Designing a nanobody against an SCP domain-containing protein from Sordariomycetes

The starting design is a nanobody (VHH) that sits across a helix, a strand and a loop of its target, an SCP domain-containing protein from Sordariomycetes. All structures and outcomes here come from computation, not from experiment.

Target sequence: MTPDQQKGLQVQNDGRKGKNLKPLEWDQKLCQEAQKWADHLAKDVGHMEHSKGDQRPNQGENLFWGWAQPGPYKDPYANAAHSWMNEASKYHGEKIGEGNFADFGHYTQCMWHSTTKVGMASATDKKGGVFVVGRYSPPGNWSGQKPY

Starting nanobody: QVQLVESGGGSVQAGGSLRLSCAASGKTFSIFAMGWFRQAPGKEREGVAALIKVTDNTYYADSVKGRFTVSLDNAKNTVYLQMNSLKPEDTALYYCAATTGGSVNLFGPRSYDYWGQGTQVTVSA

Predicted starting complex, target first:
Amino acid sequence: MTPDQQKGLQVQNDGRKGKNLKPLEWDQKLCQEAQKWADHLAKDVGHMEHSKGDQRPNQGENLFWGWAQPGPYKDPYANAAHSWMNEASKYHGEKIGEGNFADFGHYTQCMWHSTTKVGMASATDKKGGVFVVGRYSPPGNWSGQKPY
Amino acid sequence: QVQLVESGGGSVQAGGSLRLSCAASGKTFSIFAMGWFRQAPGKEREGVAALIKVTDNTYYADSVKGRFTVSLDNAKNTVYLQMNSLKPEDTALYYCAATTGGSVNLFGPRSYDYWGQGTQVTVSA
Repeated sequence: MTPDQQKGLQVQNDGRKGKNLKPLEWDQKLCQEAQKWADHLAKDVGHMEHSKGDQRPNQGENLFWGWAQPGPYKDPYANAAHSWMNEASKYHGEKIGEGNFADFGHYTQCMWHSTTKVGMASATDKKGGVFVVGRYSPPGNWSGQKPY
Repeated sequence: QVQLVESGGGSVQAGGSLRLSCAASGKTFSIFAMGWFRQAPGKEREGVAALIKVTDNTYYADSVKGRFTVSLDNAKNTVYLQMNSLKPEDTALYYCAATTGGSVNLFGPRSYDYWGQGTQVTVSA
């Protein structure tokens, strides 16, 4: 785990501790799966696009894209995690499927009570932007439920 | 709601320095990143410098790298742009901007939700 990956994990786990949730564990298999999707986004797609359910069986997924020209985009794992957790400011206790999921859905996955593992990976696109993919197991964001 | 107020613009001779300030108020805890942009007459608005609030990462356009420094005073919710070794081509209206996050191009104006009124910087030869 790189120093930036450690920061990306710690940002999420600090938030989870604040809601009395168990910390996420870093999982190398989830990192490998995240890397496949990050590489695909950077090489083949060129924009954020969630994988399909059959491309990530039994996993949740968070996406981030950052660009600062000239690069490189610094601390992509820490900044992705901060961006996801900053959605806390827009979450007001909605069940998944209520409200505007795009406003808070990254946060609720990071904070999902039954999720125990996370893996993160990144890839740089042709423009110098960085995709960050987070994979979570067991998956969160179940319709009709709350993260905590 | 975030409100941004710039100050510190003015006229200087080439080689001089200015310090711009941008005071943020309102829901400042929701800010993910802040940027400085500039627009010269007849030109498009361009990114100059950007800062990600929580990590304090900073970014600079090539045209200002080594001359400008962006910094944050969290206690005052104020971002500064220290501009040194100013050149006539730095003459522009300078804007402060803030975004609440998401996936963003830090130098793309469309990525920013809140804008100040701008402060004029004029650099004479």

Numbering runs sequentially along each chain, not by an antibody scheme. The nanobody's CDR1 rests on the target helix bearing His82, Ser83 and Asn86. CDR2 meets Asn79 on that helix and the loop around Lys74, while CDR3 reaches from the helix to the strand residue Trp65 and the loop beyond it. Each candidate makes one substitution in the template, the best design so far, and is compared with it.

1. Q: The nanobody's Tyr59, in CDR2, packs against target Ala68 and Lys74 and hydrogen-bonds to the Lys74 backbone. In which direction is Tyr59 to Leu predicted to shift affinity? A: Downward, and steeply. No reliable binding pose emerges, and the template stays. Leucine has neither the flat ring nor the hydroxyl, so it probably cannot hold this target loop as tyrosine does.

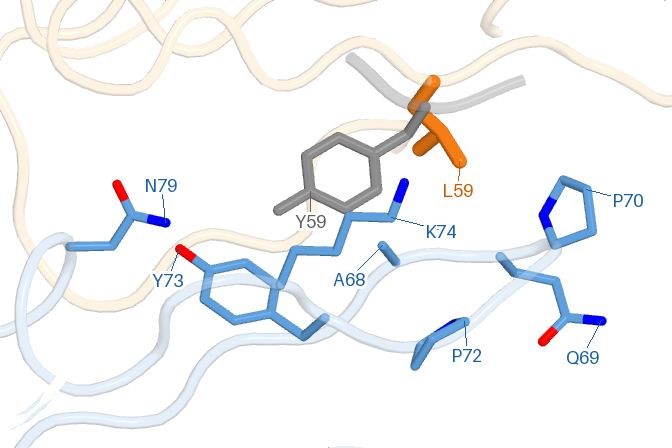
Tyr59 to Leu, with the old side chain in gray, the new one in orange and target residues, including Ala68, Tyr73 and Lys74, in blue. Dashes in these pictures mark polar contacts in a single prediction; some don't hold up in repeat predictions, and the text doesn't count them.

2. Q: Phe107, in CDR3, lies against target Gln69. Is Phe107 to Tyr expected to favour binding or disfavour it? A: Neither, it seems, and Phe107 is retained. The tyrosine touches target Ala68 and Pro70 as well as Gln69, and the nanobody's Phe32 picks up target Asn79. The added hydroxyl finds no hydrogen-bond partner on the target, and wider contact alone appears to earn little.

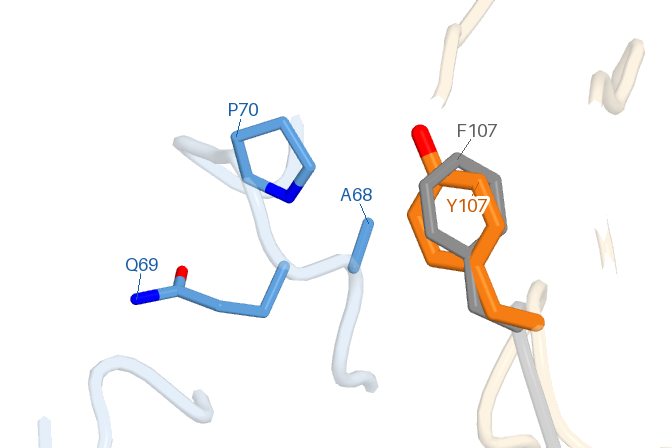
Phe107 to Tyr, with target Ala68, Gln69 and Pro70.

3. Q: Gly102, in CDR3, makes a backbone hydrogen bond to Ser83 on the target helix. In the model, does Gly102 to Val tighten or loosen the complex? A: It loosens the complex severely, leaving no dependable pose, and is discarded. Glycine lets a backbone approach closely and turn sharply, so a branched side chain probably crowds the target or distorts CDR3.

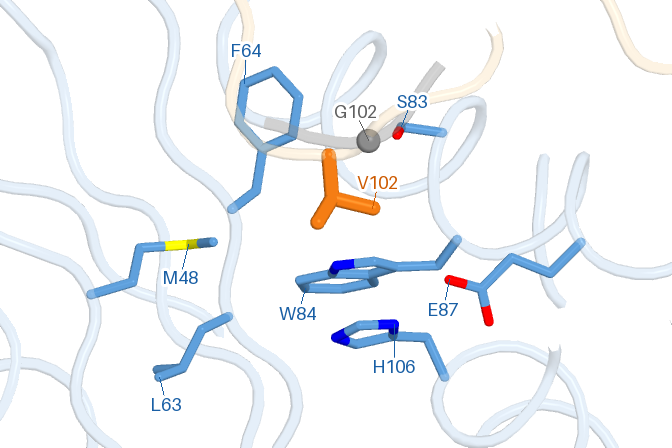
Gly102 to Val, with target residues including Phe64, Ser83, Trp84 and Glu87.

4. Q: Asn57, in CDR2, packs against target Lys74 and hydrogen-bonds to Asp75 and Asn79. Is Asn57 to Trp predicted to be harmful or helpful? A: Very harmful. The nanobody cannot be placed with confidence, so Asn57 stays. Its small amide can both donate and accept hydrogen bonds, linking the target's loop and helix, and a bulky indole is unlikely to fit or to replace those links.

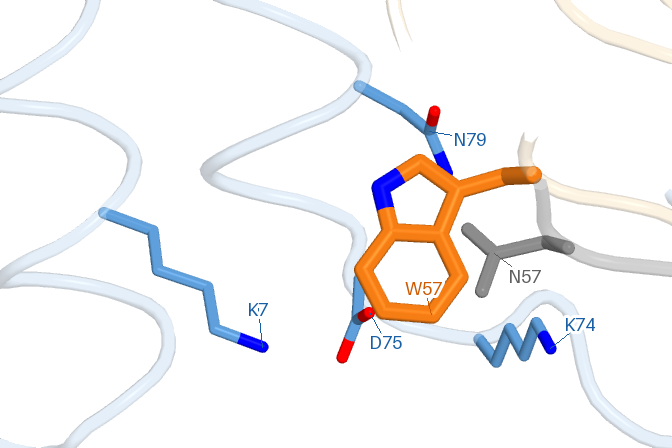
Asn57 to Trp, with target Lys74, Asp75 and Asn79.

5. Q: The template's Tyr59 leans on target Ala68 and Lys74 and bonds to the Lys74 backbone. Say what Tyr59 to Met does to the modelled interaction. A: It loosens the interaction and is not kept. Methionine still packs against both residues, but the hydrogen bond goes, as does the packing of the nanobody's Thr55 on target Asn79. Hydrophobic contact alone seems insufficient here.

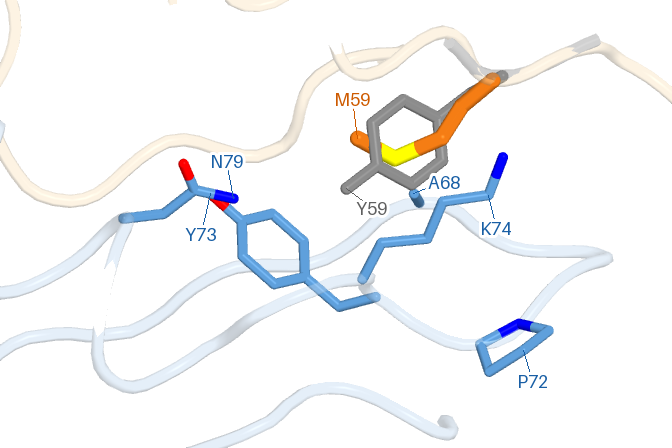
Tyr59 to Met, with target residues including Ala68, Tyr73 and Lys74.

6. Q: Val54, in CDR2, rests against His82 on the target helix. What verdict would you expect for Val54 to Ala? A: Favourable; predicted binding goes up, and this candidate becomes the template. Alanine still packs against His82, so the contacts do not explain the gain. A smaller side chain may simply let CDR2 settle more comfortably on the helix.

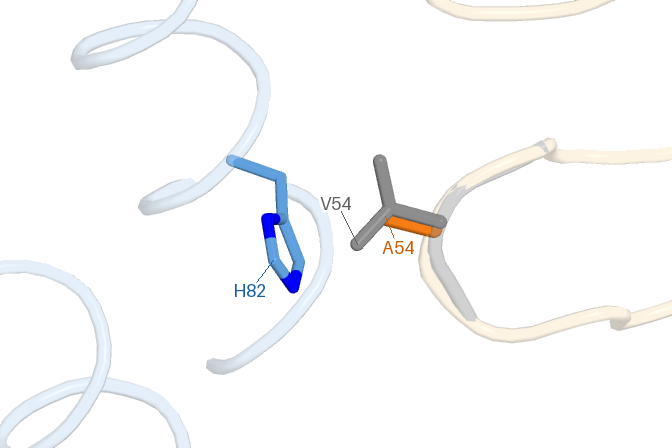
Val54 to Ala, with target His82.

7. Q: In the new template, Tyr59 keeps its packing on target Ala68 and Lys74 and its bond to the Lys74 backbone. Predict how Tyr59 to Val shifts affinity. A: Downward; affinity likely drops, and tyrosine stays. Valine only grazes Ala68. The nanobody's Thr58 also loses its backbone bond to target Lys74, and Leu106 loses contact with target Ala68. With leucine, methionine and valine all falling short, tyrosine's reach, ring and hydroxyl probably support this patch together.

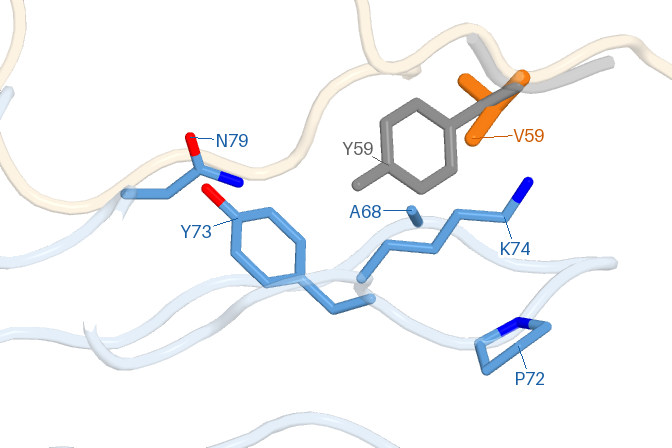
Tyr59 to Val, with target residues including Ala68, Tyr73 and Lys74.

8. Q: Leu106, in CDR3, pairs backbone to backbone with target Trp67 and packs against Ala68 and Tyr73. Does the model have Leu106 to Trp favouring or disfavouring binding? A: Strongly disfavouring it. No convincing pose is found, and the template stands. The space beside Ala68 and Tyr73 probably suits leucine but is too small for tryptophan.

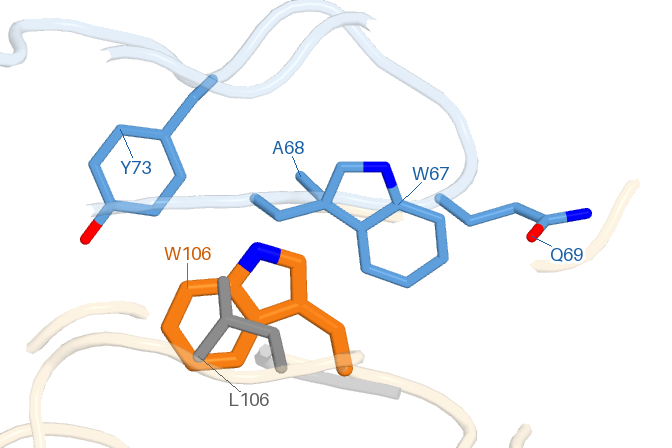
Leu106 to Trp, with target Trp67, Ala68, Gln69 and Tyr73.

9. Q: Asp56, in CDR2, has no lasting contact with the target. Does Asp56 to Arg tighten or loosen the computed complex? A: It tightens the complex, and Arg56 joins Ala54 in the template. Arginine makes no lasting contact either, so direct interactions cannot account for the result. Reversing the charge might improve longer-range electrostatics or alter the shape of CDR2, but both are conjecture.

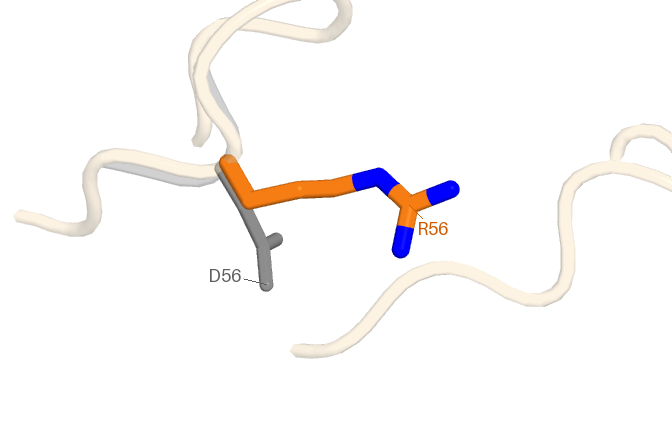
Asp56 to Arg, with no target residue near enough to be drawn.

10. Q: Gly101, in CDR3, just brushes target Ser83. Would you expect Gly101 to Pro to harm or help the complex? A: It is predicted to do great harm and is dropped. Proline packs against target Ser83, Asn86 and Glu87, but the neighbouring Thr100 loses its backbone hydrogen bond to target Asn86. The rigid ring probably forces CDR3 out of its preferred shape, a cost the new packing does not repay.

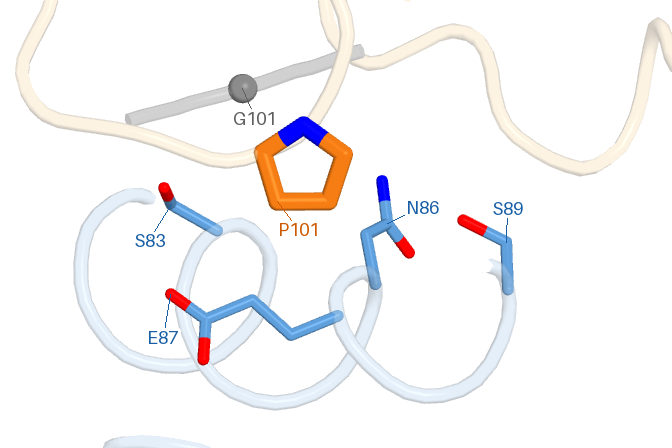
Gly101 to Pro, with target Ser83, Asn86, Glu87 and Ser89.

11. Q: The nanobody's Leu106 bonds to the backbone of target Trp67 while its side chain meets Ala68 and Tyr73. Say what Leu106 to Pro does to the predicted interaction. A: It loosens the interaction greatly, so leucine remains. Proline keeps the packing, and Phe107 gains target Pro70, but the bond to Trp67 disappears. The nanobody's Val104 also loses its backbone pairing with target Trp65 and Trp67, and Ser103 no longer packs on target Met48. Proline has no backbone NH to donate, which likely helps unzip the whole stretch.

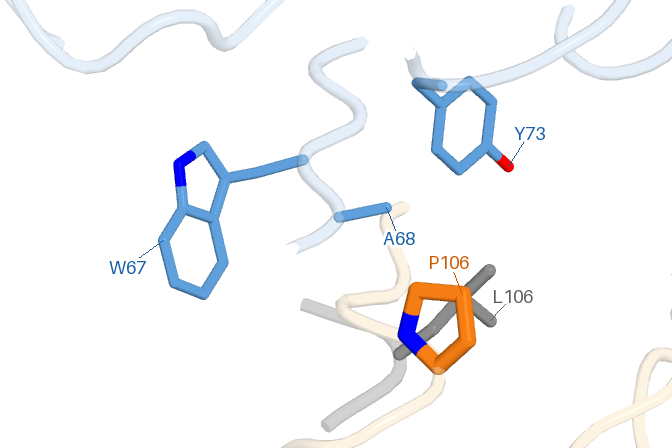
Leu106 to Pro, with target Trp67, Ala68 and Tyr73.

12. Q: In the current template, Phe107 packs against target Ala68 and Gln69. What verdict would you give Phe107 to Ser? A: Neutral; predicted binding is about flat, and the template is unchanged. Serine scarcely reaches Gln69, and the pose shifts. The nanobody's backbone bond to target Asn86 passes from Ser30 to Phe29, and Phe32 leaves target His82 and Ser83. Meanwhile Thr55 gains packing on target Ala78, and Gly102 a backbone bond to target Tyr73. The ring at 107 seems dispensable, though these new contacts may be masking its loss.

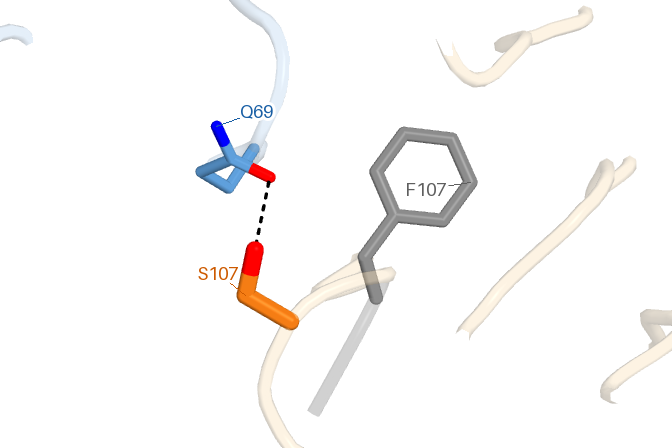
Phe107 to Ser, with the old binder laid onto the new pose and target Gln69 drawn.

13. Q: The template's Ala54 sits against target His82. Predict the direction in which Ala54 to Tyr shifts affinity. A: Downward; affinity likely drops, and alanine is kept. Tyrosine reaches target Val11 as well as His82, and Phe32 gains target Phe64, but the framework residue Asp62 loses target Pro70. Alanine has outdone both valine and tyrosine, which suggests that bulk here disturbs how the nanobody sits.

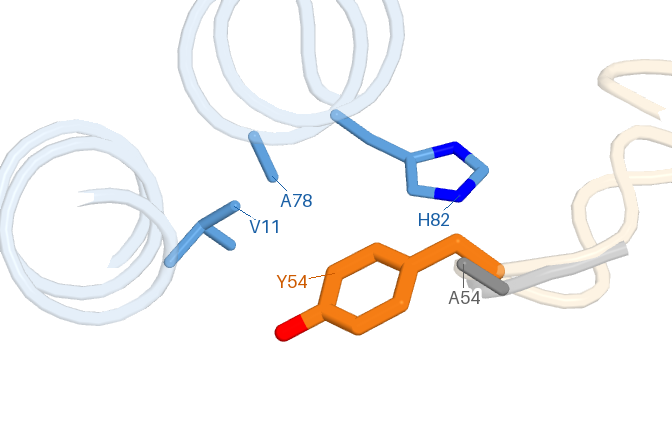
Ala54 to Tyr, with target Val11, Ala78 and His82.

14. Q: Phe32, in CDR1, now packs against Asn79, His82 and Ser83 on the target helix. Is Phe32 to Ile predicted to favour binding or disfavour it? A: It disfavours it heavily and is set aside. Isoleucine touches target Asn86 instead, while the nanobody's Thr100 loses its bond to that residue and Asp62 loses target Pro70. A broad ring probably spans this helix face in a way that a shorter, branched side chain cannot.

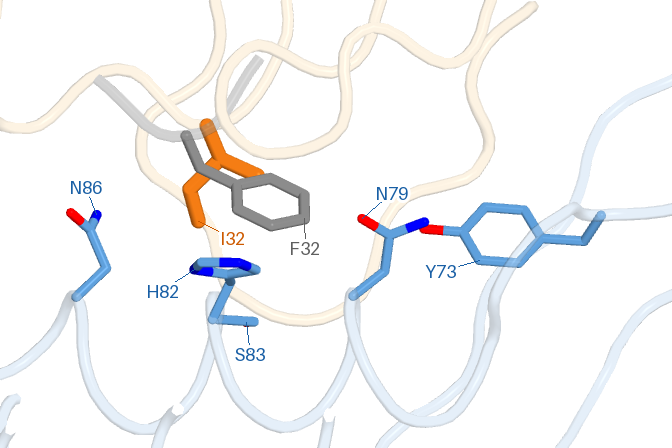
Phe32 to Ile, with target residues including Asn79, His82, Ser83 and Asn86.

15. Q: Val104, in CDR3, forms backbone-to-backbone hydrogen bonds with target Trp65 and Trp67. In the model, does Val104 to Gly tighten or loosen the complex? A: It tightens the complex, and Gly104 enters the template. The same bonds persist, so the contacts alone give no reason. Since this position binds through its backbone, shedding the side chain may relieve strain or crowding along the target strand.

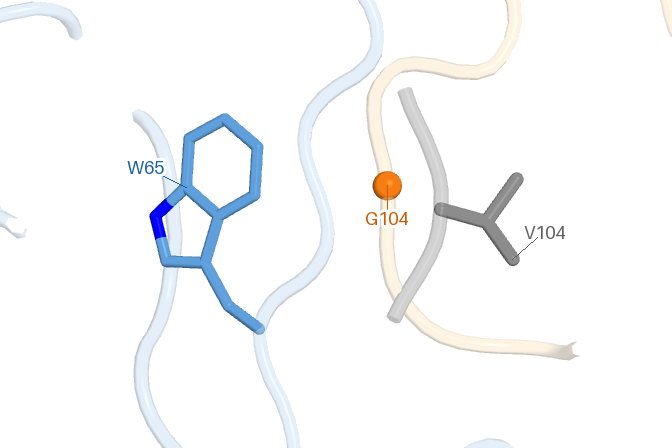
Val104 to Gly, with target Trp65.

16. Q: The template's Gly104 pairs with the backbone of target Trp65 and Trp67. Is Gly104 to Arg expected to be harmful or helpful? A: Harmful, in the model, so glycine stays. The pairing survives and Phe32 gains target Asn79, but the arginine side chain finds no partner on the target. Like valine, it may restrict the backbone while offering nothing in return.

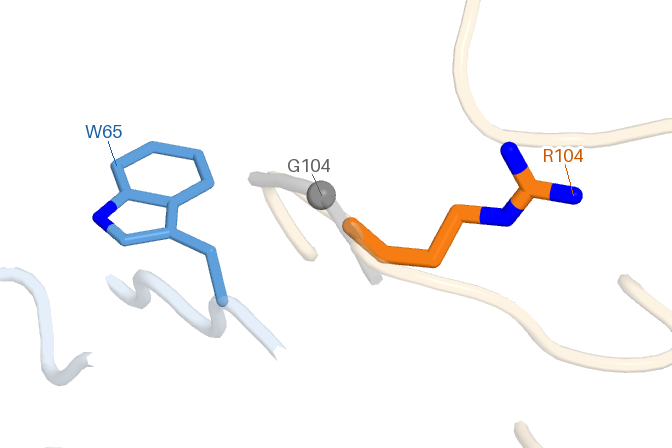
Gly104 to Arg, with target Trp65.

17. Q: Thr58, in CDR2, hydrogen-bonds through its backbone to target Lys74. Say what Thr58 to Glu does to the modelled interaction. A: Nothing notable; the interaction holds, and the template keeps threonine. Glutamate preserves the backbone bond but forms no salt bridge with Lys74, which suggests that the side chain matters little here.

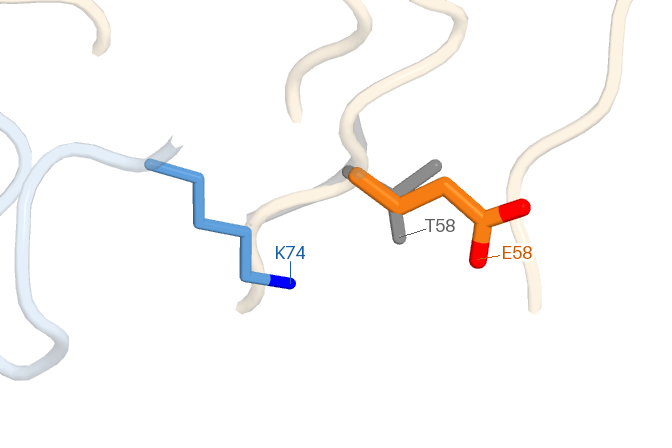
Thr58 to Glu, with target Lys74.

The best design overall is candidate 15, which carries Val54 to Ala, Asp56 to Arg and Val104 to Gly. It is predicted to bind far better than the starting nanobody, with a confidently modelled interface.

Final nanobody: QVQLVESGGGSVQAGGSLRLSCAASGKTFSIFAMGWFRQAPGKEREGVAALIKATRNTYYADSVKGRFTVSLDNAKNTVYLQMNSLKPEDTALYYCAATTGGSGNLFGPRSYDYWGQGTQVTVSA

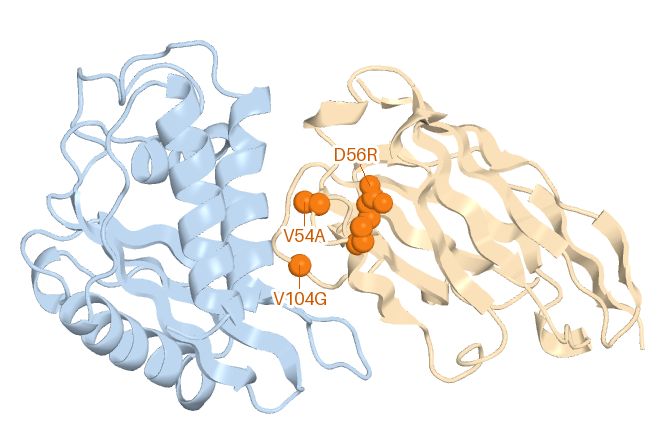
The whole final complex, with the target in pale blue, the nanobody in pale orange and the side chains that differ from the start as orange spheres.

For this target, the predictions favour a CDR3 whose backbone pairs with target Trp65 and Trp67 through nanobody positions 104 and 106. Glycine does best of the residues tried at 104, and 106 suits a medium-sized hydrophobic side chain, leucine, against target Ala68 and Tyr73. In CDR2 they favour the small polar Asn57, bridging target Asp75 and Asn79, and the ring and hydroxyl of Tyr59 beside target Lys74. Against the target helix they favour the aromatic Phe32, a small residue at 54 and glycines at 101 and 102.

Arginine is preferred to aspartate at nanobody position 56, for reasons that remain unclear, while 58 and 107 tolerate the substitutions tried. The predictions argue against proline at 101 or 106, added bulk at 54, 57, 102, 104 or 106, and aliphatic replacements for the rings at 32 and 59. Extra contacts do not by themselves improve predicted binding, especially when they come at the cost of backbone hydrogen bonds.